# Fitting a minibinder to a response regulator's helices

How can a small protein cover a greasy patch with charges scattered through and around it? This site, on a response regulator transcription factor from Nitrobacteraceae, is mostly helical and mixes leucine, valine and aromatic side chains with glutamate and arginine. Covering nonpolar atoms is generally favorable, while taking water away from a charge costs energy unless a partner compensates.

Target sequence: MHRLQAARRAHLAIEGDRHAYLASICEAEARFMTLSERERQVLQHVVSGHANKQIASALGIAEVTVKLHRGAMMRKMSAASLVDLVRMWDAMVRFVD

Starting binder, 82 residues: MSEKPSSPFLEFARKILLRLAESEEVPPEVLEKAFELFARLVRGRVELELAKDSGDEEAQKRAKRKQEEAEELLREILEEEE

Backbone model:
Amino acid sequence: MHRLQAARRAHLAIEGDRHAYLASICEAEARFMTLSERERQVLQHVVSGHANKQIASALGIAEVTVKLHRGAMMRKMSAASLVDLVRMWDAMVRFVD
Amino acid sequence: MSEKPSSPFLEFARKILLRLAESEEVPPEVLEKAFELFARLVRGRVELELAKDSGDEEAQKRAKRKQEEAEELLREILEEEE
């Protein structure tokens, strides 16, 4: 009996996770698609933990230009923090793992 | 530079999947497969943009194929349940 009850509660939790999963993926994807090419490149570096100097060197652009792209990217993603950005990124690419 | 319009299919699929998840019209294993395909479709779309940014033509072909395969299978599931 306890196993049946636990399985039922687990099923309901999984169903709720599916709704949140779809919503989070859709929001992240829609925001990602508003980014420019440079903003997407900067996003990939930011979620990898790279500092602005490293990003500037990798992209062959000035550090001030990286800051501008990073600011625009964070605004378009509606990301309040790096942690928030990483969560959105993970939602979009998690299936690969 | 290309235009990146909203994906009408993604919005359609999201609405249908949420409706199906609320109903008991489909077996759970079919719904799980549909969710997996939806996630795979989104990932393919993201991967395509990143591959274009890097100029990696092989990655672009792979991302396009992944996107097309996921969309085809998902469309079949969604249309069968209509």

All structures and binding effects here are computed, not measured, and may be mistaken. Each candidate makes changes to the binder and is compared with the reference, the best design so far.

## 1. A21K/F35D/R45V

Q: Binder Ala21 grazes target Glu15 and His19, Phe35 rests on target Arg18 and Leu22, and Arg45 pairs with target Glu29 beside Met33. What does A21K/F35D/R45V do?

A: It is predicted to be severely damaging, and is dropped. No reliable complex emerges. Placing a charged aspartate against target Leu22 may be costly, though any of the changes could contribute.

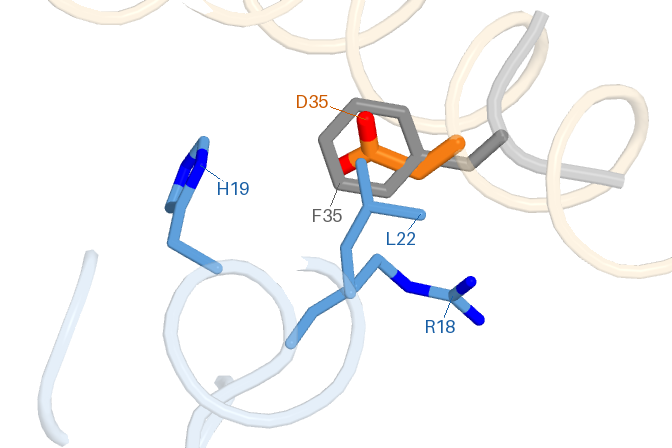
F35D near target Arg18, His19 and Leu22, with the old side chain gray, the new one orange and the target's residues blue. These views use one predicted model apiece and draw its polar contacts as dashes; the text follows the consensus of the predictions, so the two can differ.

## 2. L10A/R43Y/L50E

Q: Binder Leu10 lies against target Glu29, Arg43 hydrogen-bonds to the backbone of target Val93, and Leu50 contacts target Phe32, Gln44 and Trp89. How does L10A/R43Y/L50E fare?

A: This candidate is expected to be a much weaker binder and is discarded. Its placement is uncertain. Plausibly, glutamate suits the aromatic patch poorly, alanine covers too little, and tyrosine cannot reproduce the backbone bond.

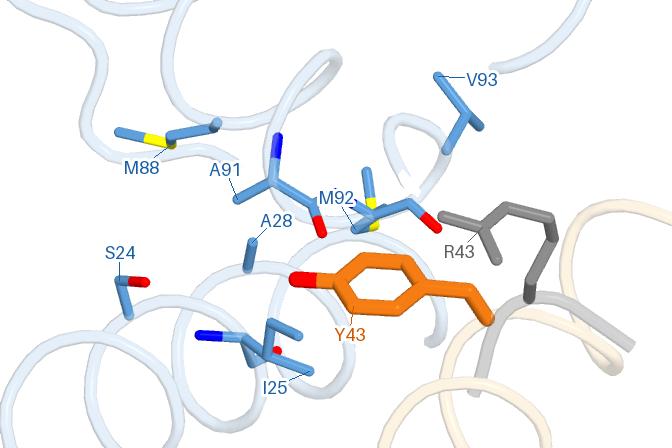
R43Y overlaid on the earlier design's pose, near target Ile25, Met92 and Val93.

## 3. R14N/R45E

Q: Binder Arg14 leans on target Cys26, and Arg45 forms a salt bridge with target Glu29. What follows from R14N/R45E?

A: A far weaker binder is expected, so the reference stands. The model finds no convincing arrangement. Binder Glu45 would face another negative charge, and the short, polar Asn14 may leave target Cys26 uncovered.

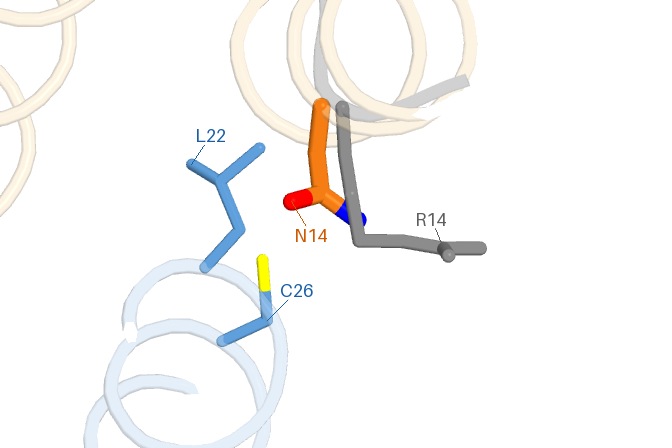
R14N superimposed on the earlier design's pose, with target Leu22 and Cys26.

## 4. L18N/F38M/D53Y

Q: Binder Leu18 touches target His19 and Leu22, and Phe38 covers target Leu22 and Cys26. Binder Asp53 pairs with target Arg40 but sits near the like-charged Glu37. What about L18N/F38M/D53Y?

A: The combination is predicted to be highly damaging and is not kept. Without a dependable structure, we can only infer that thinner packing on target Leu22, or the missing salt bridge, outweighs any relief from repulsion.

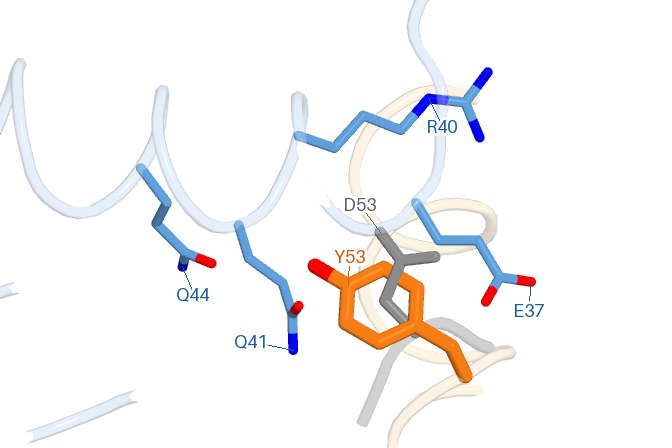
D53Y beside target Glu37, Arg40, Gln41 and Gln44.

## 5. F38Y/L50R/D53L

Q: Binder Phe38 meets target Leu22 and Cys26, Leu50 meets target Phe32, Gln44 and Trp89, and Asp53 pairs with target Arg40. Where does F38Y/L50R/D53L lead?

A: It is expected to be a much weaker binder, again without a settled pose, and is dropped. Both charges have now fared badly at binder position 50, as have both replacements of Asp53, though always alongside other changes.

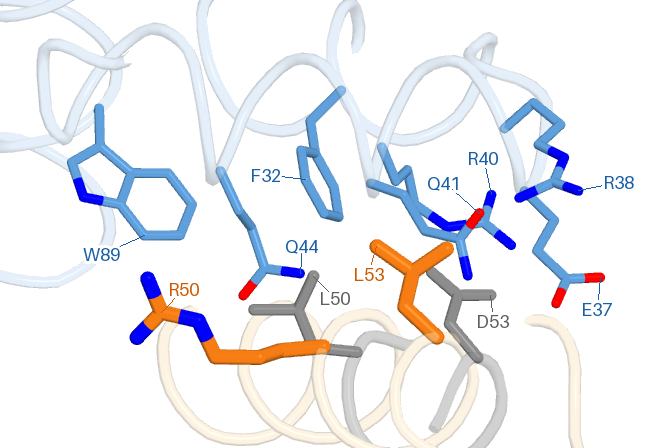
D53L and L50R laid onto the earlier design's pose, near target Phe32, Glu37, Arg40 and Trp89.

## 6. R14Y/R45L

Q: Binder Arg14 contacts target Cys26, while Arg45 reaches target Glu29 and Met33. What happens with R14Y/R45L?

A: The pair is predicted to be advantageous and becomes the reference. Binder Tyr14 spreads over target Leu22, Ala23 and Cys26, while Leu45 only brushes target Glu29 and Met33. Binder Ser6 now hydrogen-bonds to that glutamate. Broader nonpolar cover and a new polar partner probably more than repay the lost salt bridge.

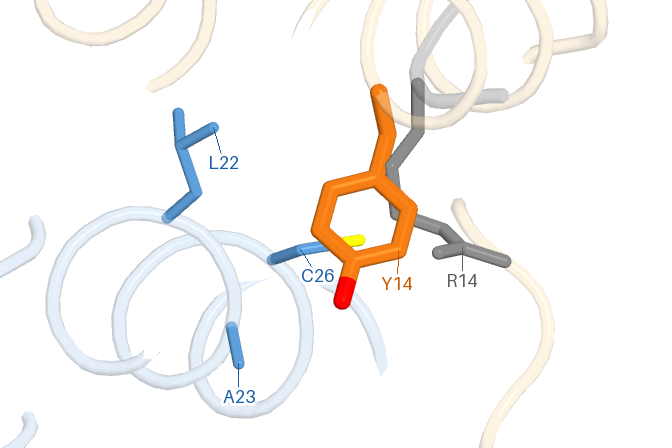
R14Y with target Leu22, Ala23 and Cys26.

## 7. A39L/E49Q

Q: Binder Ala39 skims target Tyr21 and Ile25. Binder Glu49 lies on target Phe32 and Met33 and forms a salt bridge with Arg40. What is the effect of A39L/E49Q?

A: It is predicted to be tolerated, with no clear gain, so neither change is kept. Binder Leu39 adds no firm contact, and Leu17 slips off target Leu22. Binder Gln49 retains the packing without the salt bridge, suggesting that its charge is dispensable.

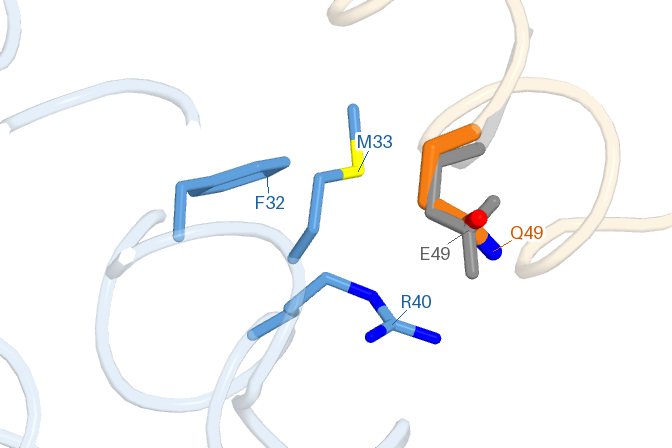
E49Q beside target Phe32, Met33 and Arg40.

## 8. L31Y/F35Y/V46N

Q: Binder Leu31 has no steady target contact, Phe35 covers target Arg18 and Leu22, and Val46 sits against target Phe32 and Met92. How does L31Y/F35Y/V46N compare?

A: The prediction is heavily damaging, with no trustworthy pose, and the reference stays. Binder Asn46 is a likely cause, since its amide would face nonpolar neighbors, but the tyrosines cannot be cleared.

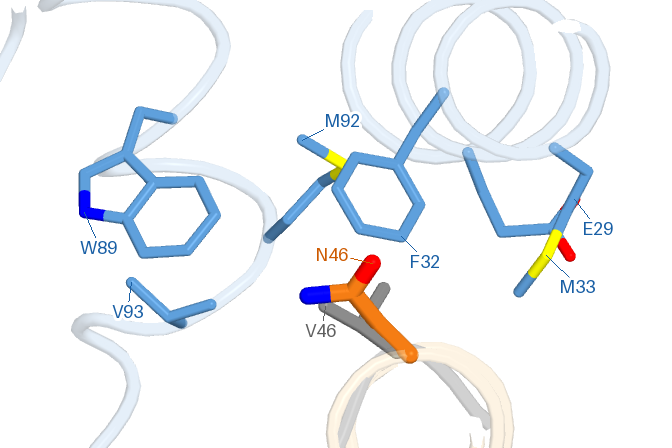
V46N overlaid on the earlier design's pose, near target Phe32, Trp89, Met92 and Val93.

## 9. E3A/V46I/E49Q

Q: Binder Glu3 touches target Ala30 and Arg31, Val46 touches target Phe32 and Met92, and Glu49 contacts target Phe32, Met33 and Arg40. What comes of E3A/V46I/E49Q?

A: A stronger binder is expected, and all three changes carry forward. Binder Ile46 keeps valine's contacts and also reaches target Glu29, Trp89 and Val93, so its extra carbon may fill the pocket better. Binder Gln49 keeps its packing, Ala3 makes only glancing contact, and Arg43 gains a hydrogen bond to the backbone of target Val96.

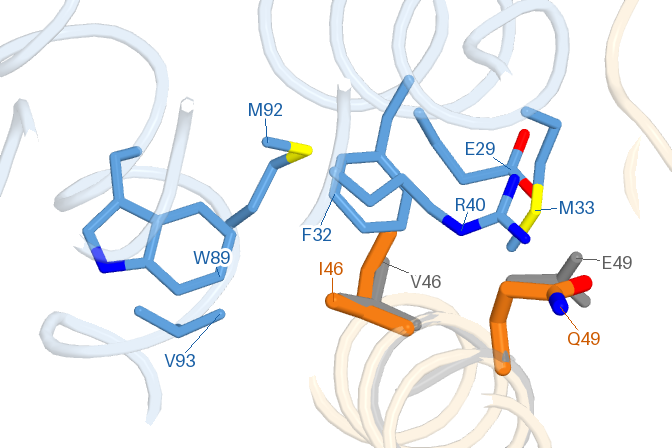
V46I and E49Q among target Phe32, Met33, Arg40, Trp89, Met92 and Val93.

## 10. A39L/R75L

Q: Binder Ala39 lightly touches target Tyr21 and Ile25, while Arg75, on the third helix, has no lasting target contact. What does A39L/R75L bring?

A: This candidate is expected to be a weaker binder and is set aside. Binder Leu39 reaches target Ile25 and Phe95, and Leu75 stays clear of the target. However, binder Arg43 loses its bond to target Val96, and Ile46 leaves target Glu29. The added bulk may displace neighboring contacts.

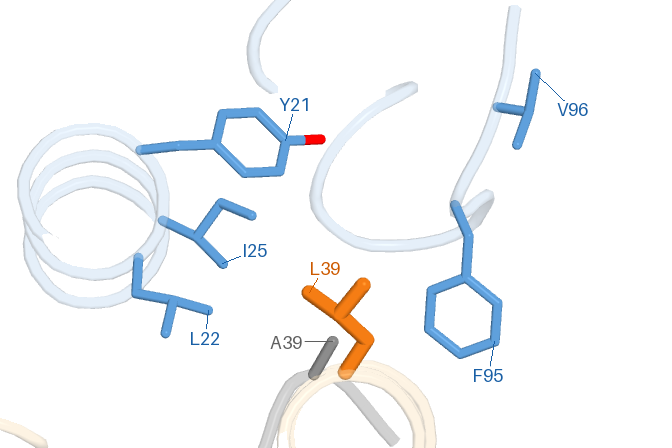
A39L near target Tyr21, Ile25, Phe95 and Val96.

## 11. E32K/R40K

Q: Binder Glu32 now only grazes target Arg18, and the binder's own Arg40 rests on target Val96. How is E32K/R40K received?

A: It is predicted to be tolerated, about level with the reference, which remains. Neither lysine holds a target contact, and binder Arg43 loses its bond to target Val96. These edge positions seem to contribute little.

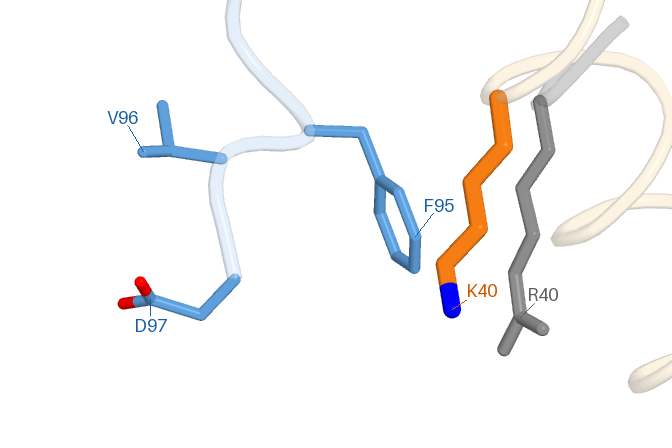
Binder change R40K near target Phe95, Val96 and Asp97.

## 12. F35Q/E36K/R43K

Q: Binder Phe35 lies on target Arg18 and Leu22, Glu36 brushes target Val96, and Arg43 touches target Val93 while bonding to the Val96 backbone. What does F35Q/E36K/R43K do?

A: The set is predicted to be advantageous and gives the new reference. Binder Gln35 keeps the packing and adds a hydrogen bond to target Arg18. Binder Lys43 packs on both target valines and bonds to their backbones, while Lys36 has no steady partner. Binder Met1 also meets target Glu27. Adding polar bonds while preserving packing probably helps, though no single change can take the credit.

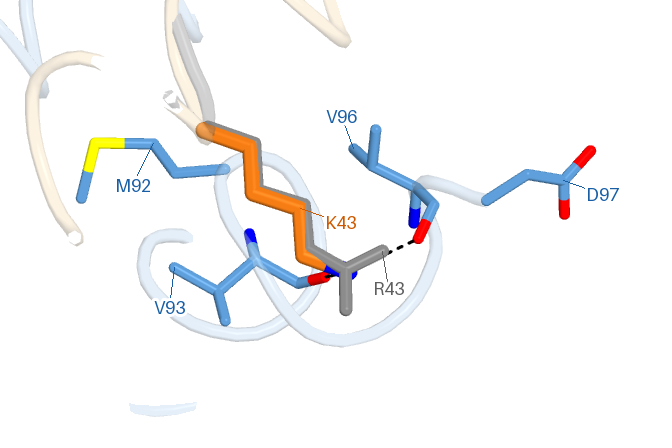
R43K with target Met92, Val93, Val96 and Asp97.

## 13. Y14R/I46S

Q: Binder Tyr14 covers target Leu22, Ala23 and Cys26, and Ile46 nestles among target Glu29, Phe32, Trp89, Met92 and Val93. What follows from Y14R/I46S?

A: A far weaker binder is expected, and the candidate is discarded. No credible complex forms in the model. Arginine at binder position 14 allowed a pose in the starting design, so suspicion falls more on the small, polar Ser46.

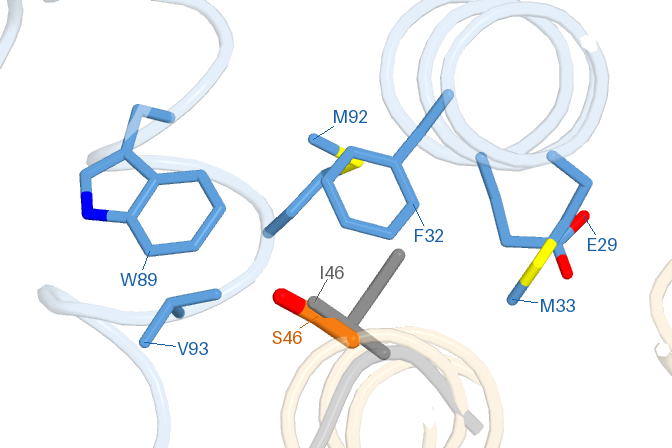
I46S superimposed on the earlier design's pose, near target Phe32, Trp89, Met92 and Val93.

## 14. Y14F/A21G

Q: Binder Tyr14 rests on target Leu22, Ala23 and Cys26, and Ala21 now contacts target His19. How does Y14F/A21G fare?

A: It is expected to be a stronger binder, and both changes are kept. Binder Phe14 holds the same contacts, so the hydroxyl appears unnecessary. Binder Gly21 skims target His11 and Glu15, and Glu24 settles on His11, while Gln35 loses its packing on target Arg18 and Leu22. These shifts do not clearly explain the gain.

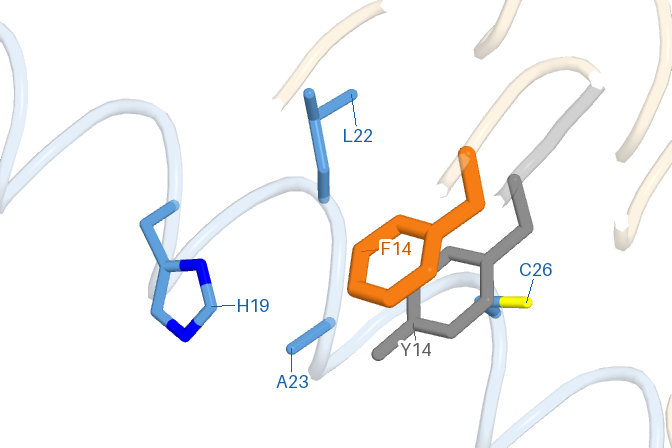
Y14F beside target His19, Leu22, Ala23 and Cys26.

## 15. S6G/A39L

Q: Binder Ser6 hydrogen-bonds to target Glu29 through its backbone and side chain, and touches Met33. Binder Ala39 now contacts target Val96. What about S6G/A39L?

A: The pair is predicted to be damaging and is dropped. Binder Gly6 loses serine's contacts, a plausible cause. Binder Leu39 adds target Ile25, and Gln35 trades target Tyr21 for Leu22, but binder Phe38 leaves target Ile25 and Leu17 leaves target Leu22. Leucine again seems to reshuffle the packing without improving it.

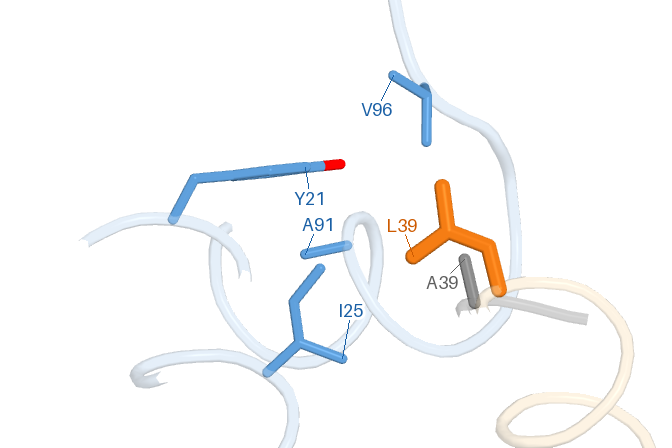
A39L near target Tyr21, Ile25, Ala91 and Val96.

## 16. S6G/S7Q/E47F

Q: Binder Ser6 bonds to target Glu29, Ser7 has no steady target contact, and Glu47 grazes target Val93. Where does S6G/S7Q/E47F lead?

A: A weaker binder is expected, so the reference holds. Binder Gly6 lets go, although Gln7 bonds to target Glu29 instead. Binder Phe47 packs on target Val93, while Lys43 loses its hold on target Val96. The new contacts apparently fail to repay the losses.

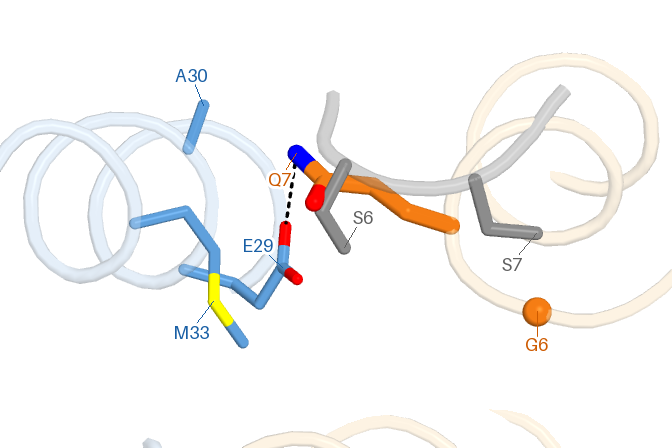
S6G and S7Q near target Glu29, Ala30 and Met33, with the old binder laid onto the new pose.

## 17. F14R/L48A

Q: Binder Phe14 spans target Leu22, Ala23 and Cys26, while Leu48 makes no regular target contact. What is the effect of F14R/L48A?

A: It is predicted to be damaging and is not kept. Binder Arg14 reaches target Leu22 and Cys26 but misses Ala23, and Ala48 touches no target residue steadily. Binder Leu18 gains target Leu22, while Glu24 leaves target His11. A ring probably covers this patch better than a flexible, charged chain, although L48A could also affect the binder's fold.

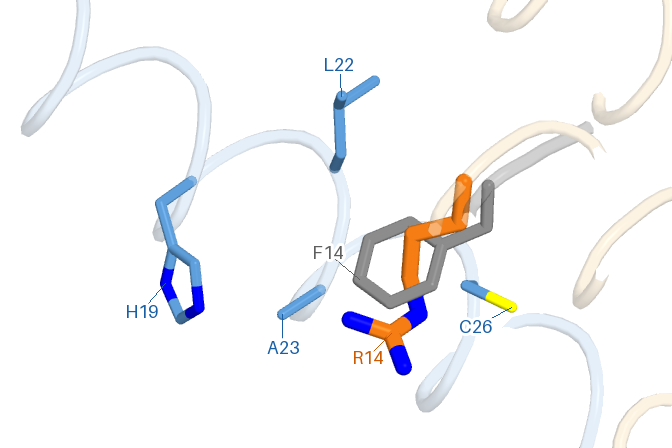
F14R with target His19, Leu22, Ala23 and Cys26.

## The resulting design

Candidate 14 is the best overall, carrying E3A/R14F/A21G/F35Q/E36K/R43K/R45L/V46I/E49Q relative to the start. It is expected to be a much stronger binder than the starting design, and its interface is modelled with confidence.

Final sequence: MSAKPSSPFLEFAFKILLRLGESEEVPPEVLEKAQKLFARLVKGLIELQLAKDSGDEEAQKRAKRKQEEAEELLREILEEEE

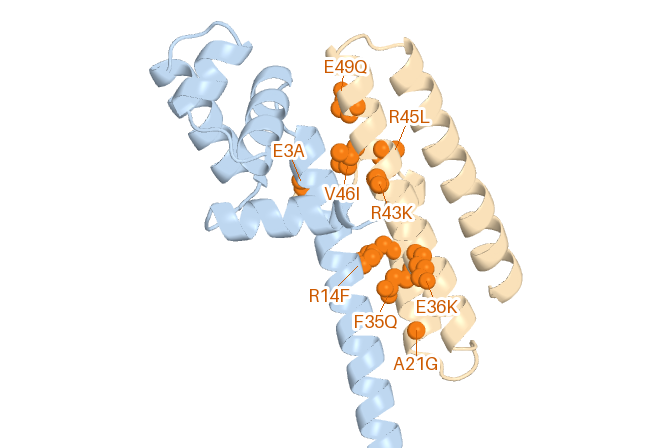
The whole final complex, with the target pale blue, the binder pale orange and the side chains that differ from the start as orange spheres.

## What this target wants

The predictions favor nonpolar cover over two patches. Around target Leu22, Ala23, Ile25 and Cys26, they favor an aromatic ring at binder position 14, supported by Leu17 and Phe38. Around target Phe32, Trp89, Met92 and Val93, they favor isoleucine at binder position 46, flanked by Val42 and Leu50.

Around these patches, the favored design places polar partners: binder Ser6 for target Glu29, Gln35 for target Arg18, Lys43 for the backbone of target Val93 and Val96, and Asp53 for target Arg40. Salt bridges from binder positions 45 and 49 appear dispensable, with leucine and glutamine serving there.

Because changes always came in groups, the cautions are inferences. The predictions argue against small polar residues at binder positions 14 and 46, a charge at 50, an acid at 35 or 45, and the loss of Ser6 or Asp53. Enlarging binder Ala39 to leucine brings no predicted gain, even when it adds contacts.